# Lab notebook: a minibinder against a dehydrogenase domain

The target is a protein of the lactate/malate dehydrogenase family from Eubacteriales, and the sequence may be one domain of it. Enzymes of this family use a nicotinamide cofactor to interconvert hydroxy acids and keto acids. Every structure and every binding outcome below is computed; nothing here has been measured.

Target sequence: MAIKPRKISIVGSGHVGSHCGFSLITQGVCDELFMIDIDESKSKAQALDLADAVSYLPHKVHIEKGTFSDCKDSDIVVISVADSSEGSLRRQ

The binder is a 64-residue minibinder, a small protein of strands and helices.

Starting design: ESSVPVIVIFKKGDNYSVKVYGYDKNIFKSEIEFLEYQAKRYEHNEDLAELLKAALKIAKKQEQ

Backbone model:
């Protein structure tokens, strides 16, 4: 019986997105991981960092910078967004 | 830091499901209200808006 590949897309490359990506590759629950952000330099950097980490792990995961179109054929899509956008309302 | 909500869209059987984690229940009364807010907030980003609207549609179906 063939094992179905799992494709996961993470939208949002902040600290939550990075932590989620790292957990996924260490748990061996996905075969392909796409990092997606409106700032493509951030998603590319995260994909490269995760790819470096996975080279030392027993589970093979294909990790790339993705685009929003990669979400359509993903088994799981994780989106991290802020609760509100009242602007600079963080504690200063 | 502040809480960062996470929206997870996943396949459950032959259908899609959505779960929303970490949203402030003092601000939003439901996952649907949260998703409506985010879809409006990001409406000028076509790709993200489409994704958030898909999540909203799935969440509305789950109420049944």
């Amino acid at each position: 019986m063939a094992i179905k590949p799992r494709k996961i897309s993470i939208v949002g490359s902040g600290h939550v997105g990075s932590h989620c990506g790292f957990s996924l590759i260490t748990q061996g629950v996905c075969d392909e991981l796409f990092m997606i952000d409106i700032d493509e330099s951030k998603s590319k950097a995260q994909a490269l960092d995760l790819a470096d980490a996975v080279s030392y792990l027993p589970h093979k995961v294909h990790i790339e910078k993705g685009t929003f179109s990669d979400c359509k054929d993903s088994d799981i899509v994780v989106i991290s967004v802020a609760d509100s956008s009242e602007g600079s309302l963080r504690r200063q | 830091e502040s809480s960062v909500p996470v929206i997870v869209i996943f396949k459950k059987g032959d259908n899609y499901s959505v779960k929303v984690y970490g949203y402030d229940k003092n601000i939003f009364k439901s996952e649907i209200e949260f998703l409506e807010y985010q879809a409006k907030r990001y409406e000028h980003n076509e790709d993200l808006a489409e994704l958030l609207k898909a999540a909203l549609k799935i969440a509305k179906k789950q109420e049944q």

The starting design lays its first strand beside a target strand. Binder I7, I9 and K11 make backbone-to-backbone hydrogen bonds with the target's I79, V77 and D75, and P5 does the same with the target's V81. Just before the strand, V4 rests against the target's V16. The first helix brings F34, Q38 and Y42 to the target's V81, while Y37 meets S84 and the side chain of R41 hydrogen-bonds to the backbone of A82. The second helix places D47, L48 and L51 on the target's F68, and L51 also reaches C71, V77 and I79.

Each step edits the best design so far, called the parent. An edited design becomes the new parent only if it is predicted to bind better.

## Step 1: positions 41, 48 and 51

The edits are R to Y at position 41, L to F at position 48 and L to F at position 51. In the parent, R41 hydrogen-bonds through its side chain to the backbone of the target's A82. L48 touches the target's F68, and L51 covers F68, C71, V77 and I79.

This design ranks far worse, so the parent stays. The model no longer settles on a dependable placement, which leaves no new contacts to read. One possible reason is size: phenylalanine is bulkier than leucine and may not fit the same nonpolar surface. The three edits cannot be separated.

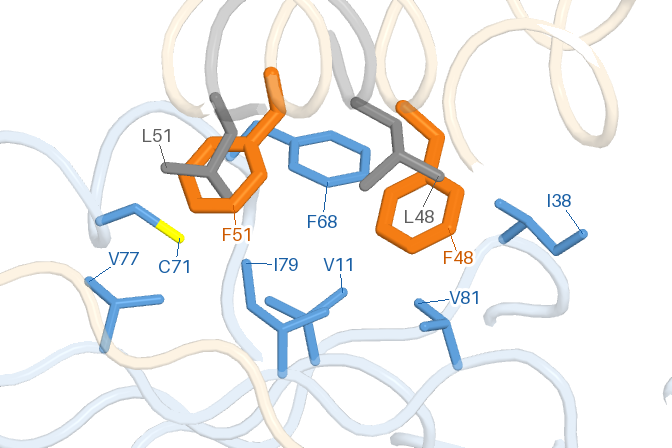
Close-up of L to F at positions 48 and 51, old side chains gray and new ones orange, with the target's V11, I38, F68, C71, V77, I79 and V81 in blue. In every panel, a dashed line is a polar contact in that particular model; the text follows the consensus of the predictions, so the two can differ.

## Step 2: positions 7 and 34

Here the edits are I to V at position 7, in the first strand, and F to Y at position 34, in the first helix. I7 pairs with the target's I79 through the backbone and covers it with its side chain. F34 leans on the target's V81.

Predicted binding is essentially unchanged, and the parent is kept. V7 retains both interactions with I79, probably because valine is also nonpolar, if smaller. Y34 has no lasting contact with the target. Around them, P5 loses its hydrogen bond with V81 and its contact with D83, and Q38 leaves V81, while L52 gains I79.

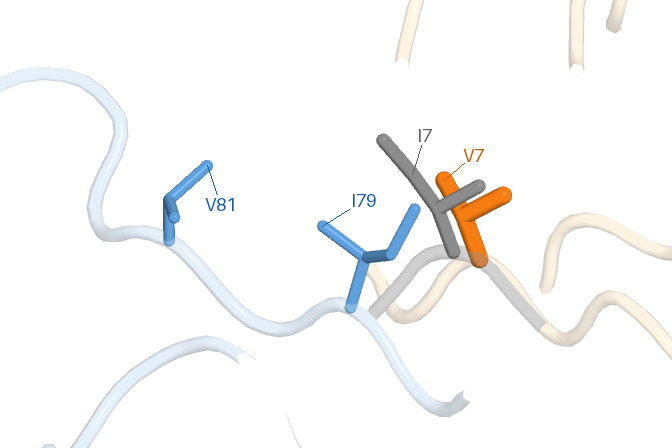
Close-up of I to V at position 7, with the target's I79 and V81.

## Step 3: positions 10, 22 and 41

Three edits come together: F to M at position 10, G to T at position 22 and R to F at position 41. F10 only grazes the target's D75 and I76, and G22 has no stable contact. R41 holds the backbone of A82 with its side chain.

The trio is predicted to be harmless, neither clearly better nor clearly worse, and the parent stays. M10 now rests on I76, T22 brushes E86, and F41 gives up the hydrogen bond but lies against S85. K11 gains contact with D75, while P5 loses V81 and D83 and F34 loses V81. These gains and losses may offset one another.

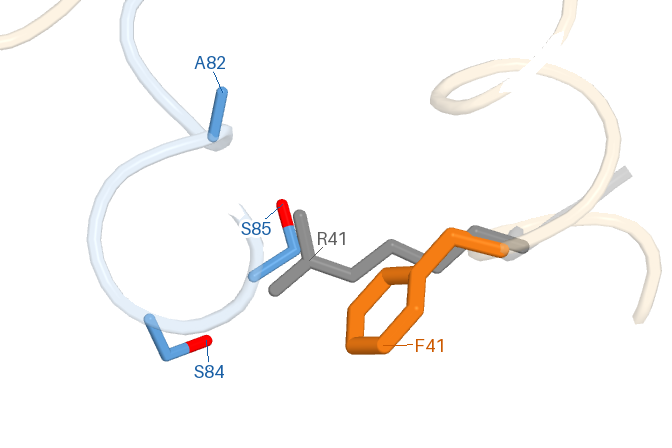
Close-up of R to F at position 41, with the target's A82, S84 and S85.

## Step 4: positions 7 and 10

I to V at position 7 returns, now paired with F to R at position 10. I7 has its backbone pairing and side-chain contact with the target's I79; F10 is still only grazing D75 and I76.

The design ranks about level with the parent, which remains in place. V7 again keeps both interactions with I79, and R10 grazes the same two residues as F10 did. The binder shifts somewhat: V4 gains A82, while P5 loses V81 and D83 and R41 loses its hydrogen bond to A82. Position 10 touches the target so lightly that a charged side chain may cost little there.

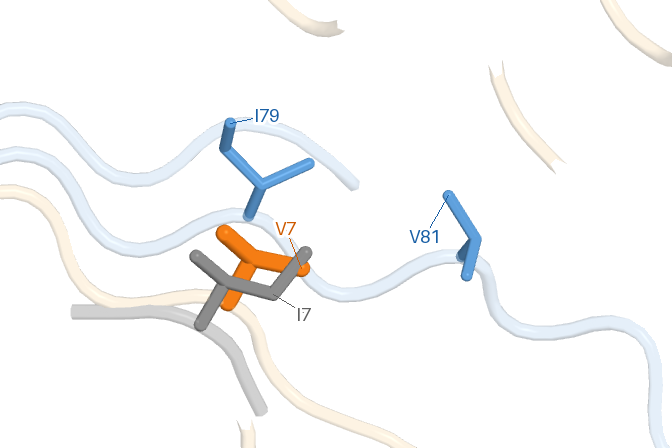
Close-up of I to V at position 7, with the target's I79 and V81.

## Step 5: positions 5, 6 and 41

The edits are P to Y at position 5, V to I at position 6 and R to S at position 41. P5 pairs with the target's V81 through the backbone and touches A82 and D83. V6 brushes V16, V78 and I79, and R41 hydrogen-bonds to the backbone of A82.

Predicted binding is weaker, and the parent stays. Y5 keeps the backbone bond but loses A82 and D83. I6 gains firm contact with V16, yet S41 reaches nothing lasting, and F34 and Q38 both leave V81. Serine is much shorter than arginine, which likely explains the empty place at 41; which edit does the harm is not resolved.

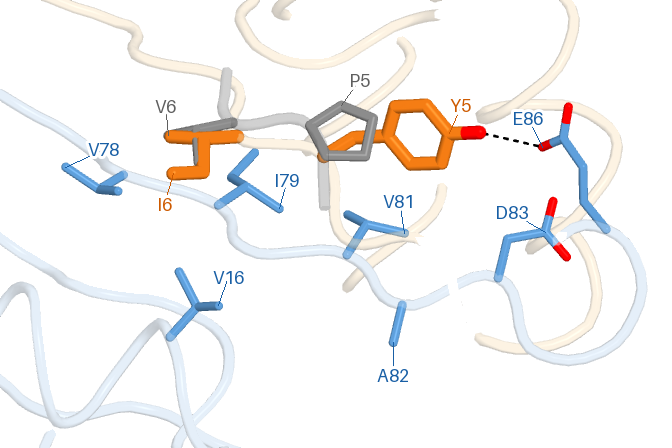
Close-up of P to Y at position 5 and V to I at position 6, with the target's V16, V78, I79, V81, A82, D83 and E86.

## Step 6: positions 8 and 45

This pair is V to I at position 8, in the first strand, and N to M at position 45, in the loop before the second helix. V8 skims the target's I76 and V77, and N45 skims I38.

Predicted binding is about the same as the parent's, so nothing is carried forward. Both new side chains do find contacts: I8 lies on V78 and M45 on I38, as might be expected of larger nonpolar groups. The contacts do not explain why this brings no predicted gain.

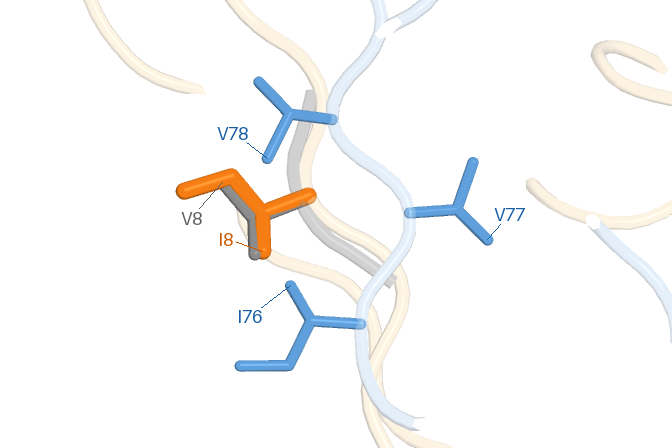
Close-up of V to I at position 8, with the target's I76, V77 and V78.

## Step 7: positions 34 and 47

F to W at position 34 is joined by D to G at position 47, at the start of the second helix. F34 leans on the target's V81, and D47 lies against F68.

The pair is predicted to be harmful, and the parent stays. W34 still meets V81, but G47 only skims F68, plausibly because glycine has no side chain to offer. P5 also loses its backbone bond with V81, and L51 loses V77. The two edits were not tested apart.

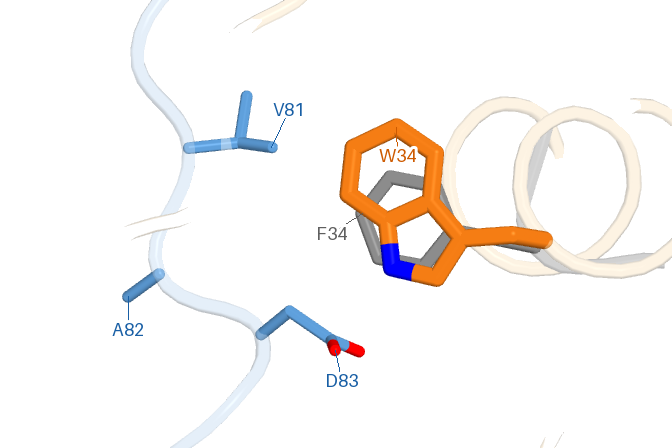
Close-up of F to W at position 34, with the target's V81, A82 and D83.

## Step 8: positions 4 and 47

Both edits introduce tyrosine: V to Y at position 4 and D to Y at position 47. V4 rests on the target's V16, and D47 on F68.

This one ranks worse, leaving the parent as it was. Y4 moves from V16 to A82, while Y47 keeps F68. Nearby nonpolar contacts thin out: F34 loses V81, L48 loses F68 and L51 loses V77. Tyrosine's bulk may disturb the packing around it, though at which position remains open.

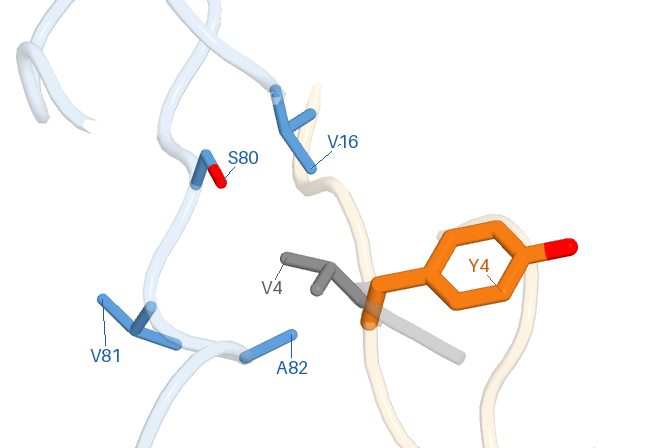
Close-up of V to Y at position 4, with the target's V16, S80, V81 and A82.

## Step 9: positions 7, 11 and 54

I to V at position 7 comes with K to R at position 11 and A to L at position 54. I7 interacts with the target's I79 through backbone and side chain. K11 pairs with D75 through the backbone, and A54, in the second helix, has no steady contact.

Predicted binding does not move appreciably, and the parent is retained. V7 holds I79 as before. R11 keeps the backbone bond and adds side-chain contact with D75, a reasonable match since arginine is positive and aspartate negative. L54 still reaches nothing. V8 gains V78 and F10 gains I76, while P5 loses D83 and L51 loses V77.

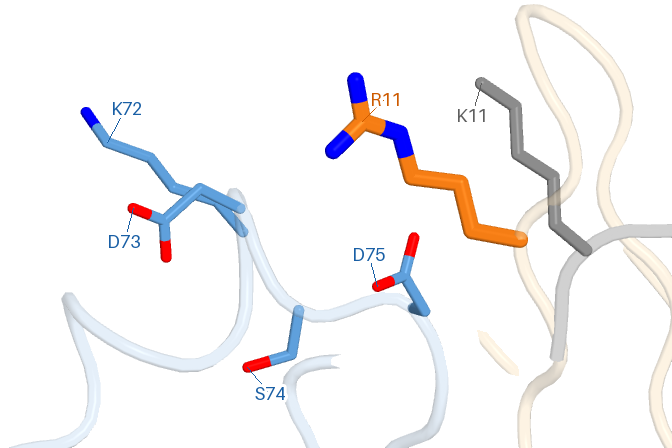
Close-up of K to R at position 11, with the target's K72, D73, S74 and D75.

## Step 10: positions 4, 6 and 23

The edits are V to N at position 4, V to I at position 6 and Y to M at position 23. V4 rests on the target's V16, V6 brushes V16, V78 and I79, and Y23 brushes D83.

The result is close to level with the parent, which stays. N4 still touches V16, I6 settles on V78 and S80, and V8 gains V78; M23 has no lasting contact. The extra nonpolar contact from isoleucine may make up for a polar asparagine facing valine, but the combination cannot show this.

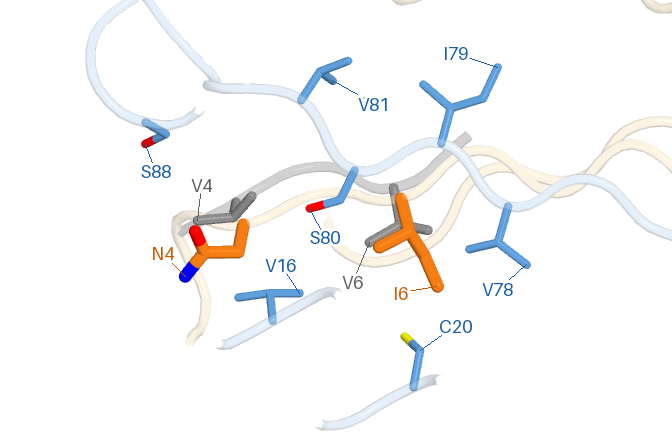
Close-up of V to N at position 4 and V to I at position 6, with the target's V16, C20, V78, I79, S80, V81 and S88.

## Step 11: positions 1, 9 and 47

Now the edits are E to P at position 1, I to L at position 9 and D to E at position 47. E1 touches nothing steadily. I9 pairs with the target's V77 through the backbone, and D47 lies on F68.

Predicted binding is improved, and all three edits are carried into a new parent. L9 keeps the backbone bond and now covers V77 with its side chain. E47 stays on F68, and P1 remains without steady contact. F10 gains I76, K11 gains D75 and L48 gains I38, though L51 loses V77. Nonpolar leucine against nonpolar valine is a likely contributor, but no single edit can be credited.

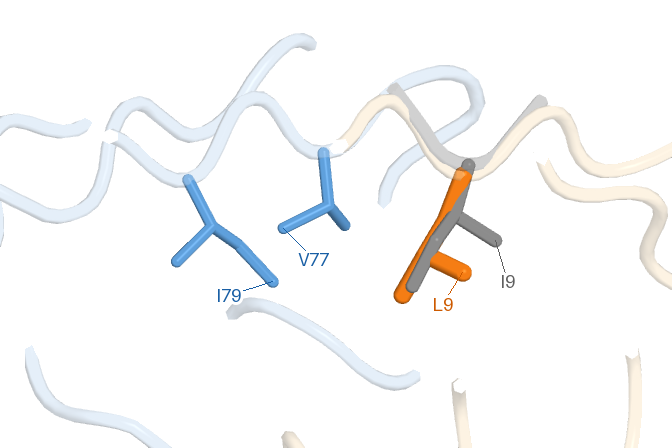
Close-up of I to L at position 9, with the target's V77 and I79.

## Step 12: positions 9 and 37

The edits are L to A at position 9 and Y to F at position 37. In the new parent, L9 has its backbone bond and side-chain contact with the target's V77. Y37 touches S84 and hydrogen-bonds to its backbone.

The design is predicted to bind worse than the parent, which stays. A9 keeps the backbone bond but loses the side-chain contact, and F37 has no steady contact. The binder also shifts, and L48 loses I38. Alanine is smaller than leucine, and phenylalanine lacks tyrosine's hydroxyl, so both edits plausibly remove something useful.

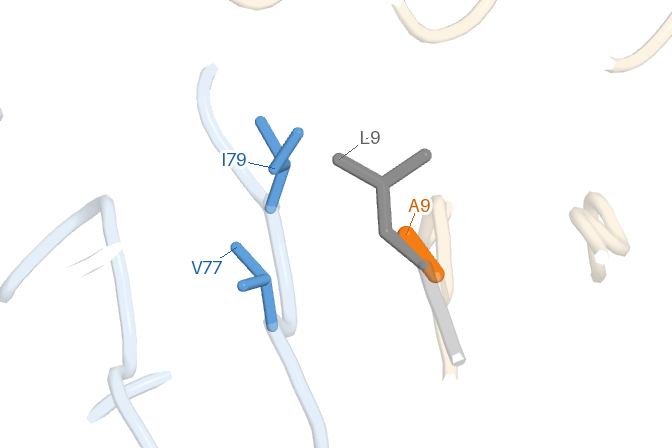
Close-up of L to A at position 9, with the target's V77 and I79.

## Step 13: positions 4, 41 and 47

V to A at position 4, R to E at position 41 and E to A at position 47 are tried together. V4 rests on the target's V16. R41 now only skims A82, S84, G87 and S88, and E47 lies on F68.

Predicted binding is reduced, and the parent holds. A4 merely skims V16 and A82, E41 skims S88 and L89, and A47 still meets F68; the whole binder shifts. Alanine's smaller side chain probably accounts for the weaker contact at position 4, but the share of each edit is unknown.

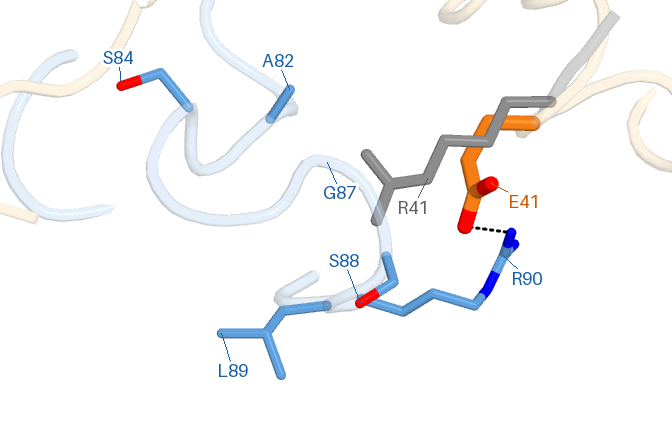
Close-up of R to E at position 41, with the target's A82, S84, G87, S88, L89 and R90.

## Step 14: positions 7 and 23

This step makes I to L at position 7 and Y to A at position 23. I7 pairs with the target's I79 and covers it. Y23 has no steady contact in this parent.

The pair ranks far worse, and the parent is unchanged. Yet L7 keeps both interactions with I79, and A23, like Y23, touches nothing steadily. The listed contacts do not explain so large a predicted loss.

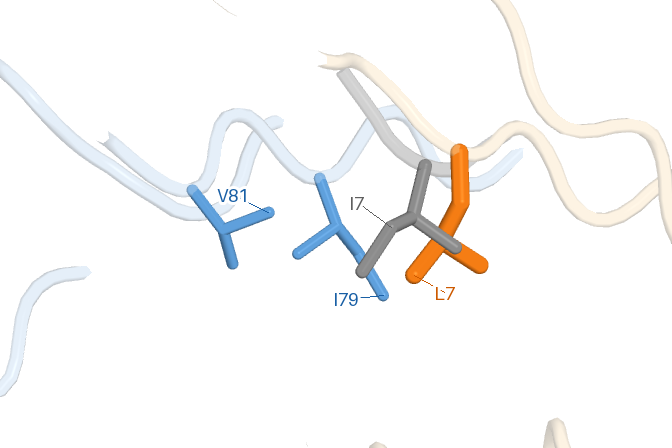
Close-up of I to L at position 7, with the target's I79 and V81.

## Step 15: positions 2 and 45

The edits are S to P at position 2, near the start of the chain, and N to H at position 45. S2 has no steady contact, and N45 skims the target's I38.

Predicted binding is stronger, and both edits enter the new parent. P2 now lies on V16, and H45 rests on I38. Proline is less polar than serine, which plausibly suits a valine neighbor. How much each edit contributes is not separated.

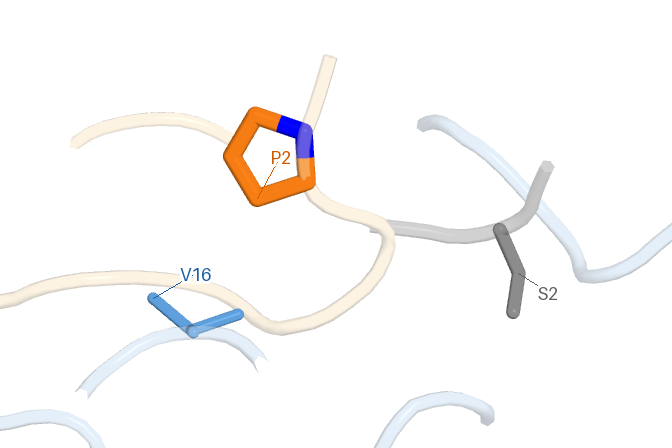
Close-up of S to P at position 2, with the old binder laid onto the new pose and the target's V16 drawn.

## Step 16: positions 4, 8 and 9

The edits are V to Y at position 4, V to F at position 8 and L to E at position 9. In this parent, V4 touches the target's V16, A82 and S84. V8 skims I76 and V77, and L9 covers V77 and I79 besides its backbone bond with V77.

The combination is predicted to be strongly harmful, and the parent stays. Y4 keeps only V16, F8 gains V78, and E9 retains just the backbone bond. The binder shifts: K11 loses its bond with D75, and P5 trades E86 and G87 for D83. D24 gains a backbone hydrogen bond to D83, and Y37 gains S84. A charged glutamate is a poor match for nonpolar V77 and I79, a likely part of the loss.

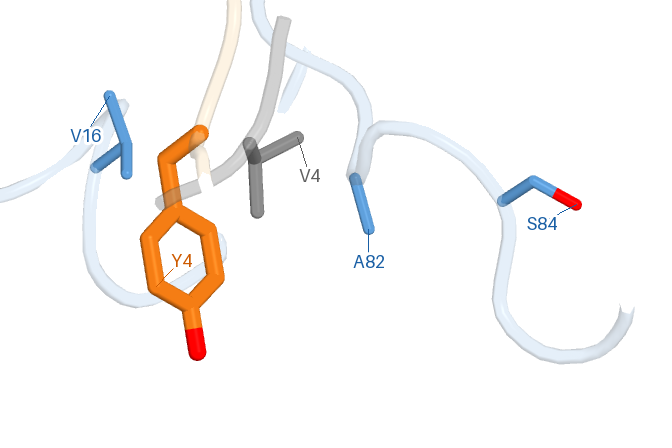
Close-up of V to Y at position 4, with the target's V16, A82 and S84.

## Step 17: positions 5 and 9

P to R at position 5 is combined with L to M at position 9. P5 touches the target's A82, E86 and G87, while L9 has its backbone bond with V77 and covers V77 and I79.

This design ranks far worse, so the parent remains. R5 forms a salt bridge with D83, as opposite charges can, and a backbone bond with V81. M9 keeps its backbone bond but loses both side-chain contacts. With the binder shifted, V4 swaps A82 and S84 for S80 and V81, F34 gains V81, and F10 loses I76. The new salt bridge apparently does not make up for what is lost.

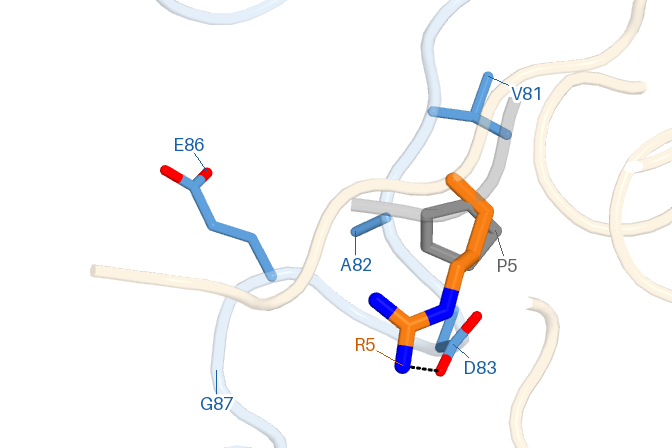
Close-up of P to R at position 5, with the target's V81, A82, D83, E86 and G87.

## Step 18: positions 24, 27 and 28

The edits are D to N at position 24, I to N at position 27 and F to H at position 28, all in one loop. D24 forms a salt bridge with the target's R90, pairs with E86 through the backbone and touches G87. I27 skims S85, E86 and R90, and F28 lies on E86.

Predicted binding is weaker, and the parent is kept. N24 and H28 have no steady contact, and N27 only skims R90. V4 loses A82 and S84 and P5 loses E86, while Q38 gains V81. Asparagine carries no charge, so it cannot replace the salt bridge to R90.

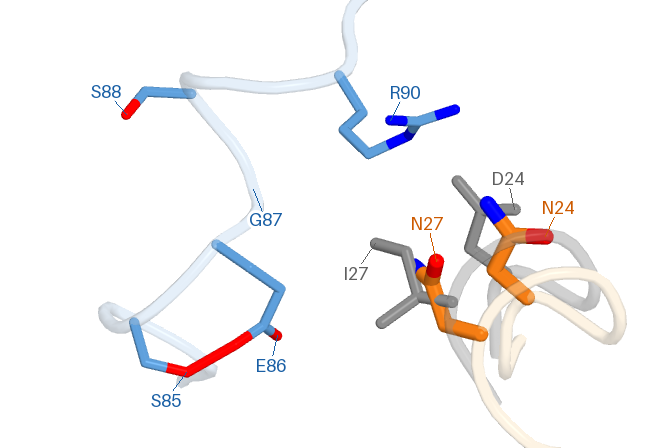
Close-up of D to N at position 24 and I to N at position 27, with the target's S85, E86, G87, S88 and R90.

## The final design

The best design is the parent formed at step 15. It carries P1, P2, L9, H45 and E47, and is predicted to bind far better than the start.

Final sequence: PPSVPVIVLFKKGDNYSVKVYGYDKNIFKSEIEFLEYQAKRYEHHEELAELLKAALKIAKKQEQ

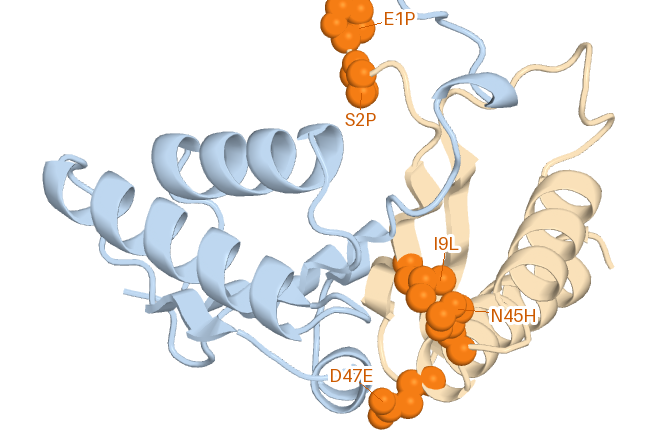
The whole final complex, target pale blue and binder pale orange, with the side chains that differ from the start as orange spheres.

## What this target wants from a binder

The predictions favor a strand paired along the target's D75 to I79, with nonpolar side chains at its center. Position 9 gives the clearest lesson. Leucine covers V77 and I79 in the final design, while alanine, glutamate and methionine all keep the backbone bond, lose the side-chain contact and appear in weaker designs. Backbone pairing alone does not seem to be enough. At position 7, valine is tolerated in three combinations; leucine appears in one far worse design, for reasons the contacts do not show.

Before the strand, compact residues look best: P2 on V16, V4 on V16, A82 and S84, and P5 on A82, E86 and G87. Tyrosine at 4, and tyrosine or arginine at 5, appear only in weaker designs, always with other edits.

On the second helix, L48 and L51 supply the nonpolar cover over F68, and phenylalanine at both is best avoided. Position 47 does well with an acidic residue, while glycine, alanine and tyrosine all accompany losses. H45 suits I38, though methionine reaches it too without a predicted gain.

Charge helps at the rim, where D24 meets R90 and R41 meets E86 in the final design. Keeping D24 is favored; at 41 the evidence is softer, since phenylalanine was harmless in one combination. What to avoid, above all, is charge or lost side-chain cover facing V77 and I79.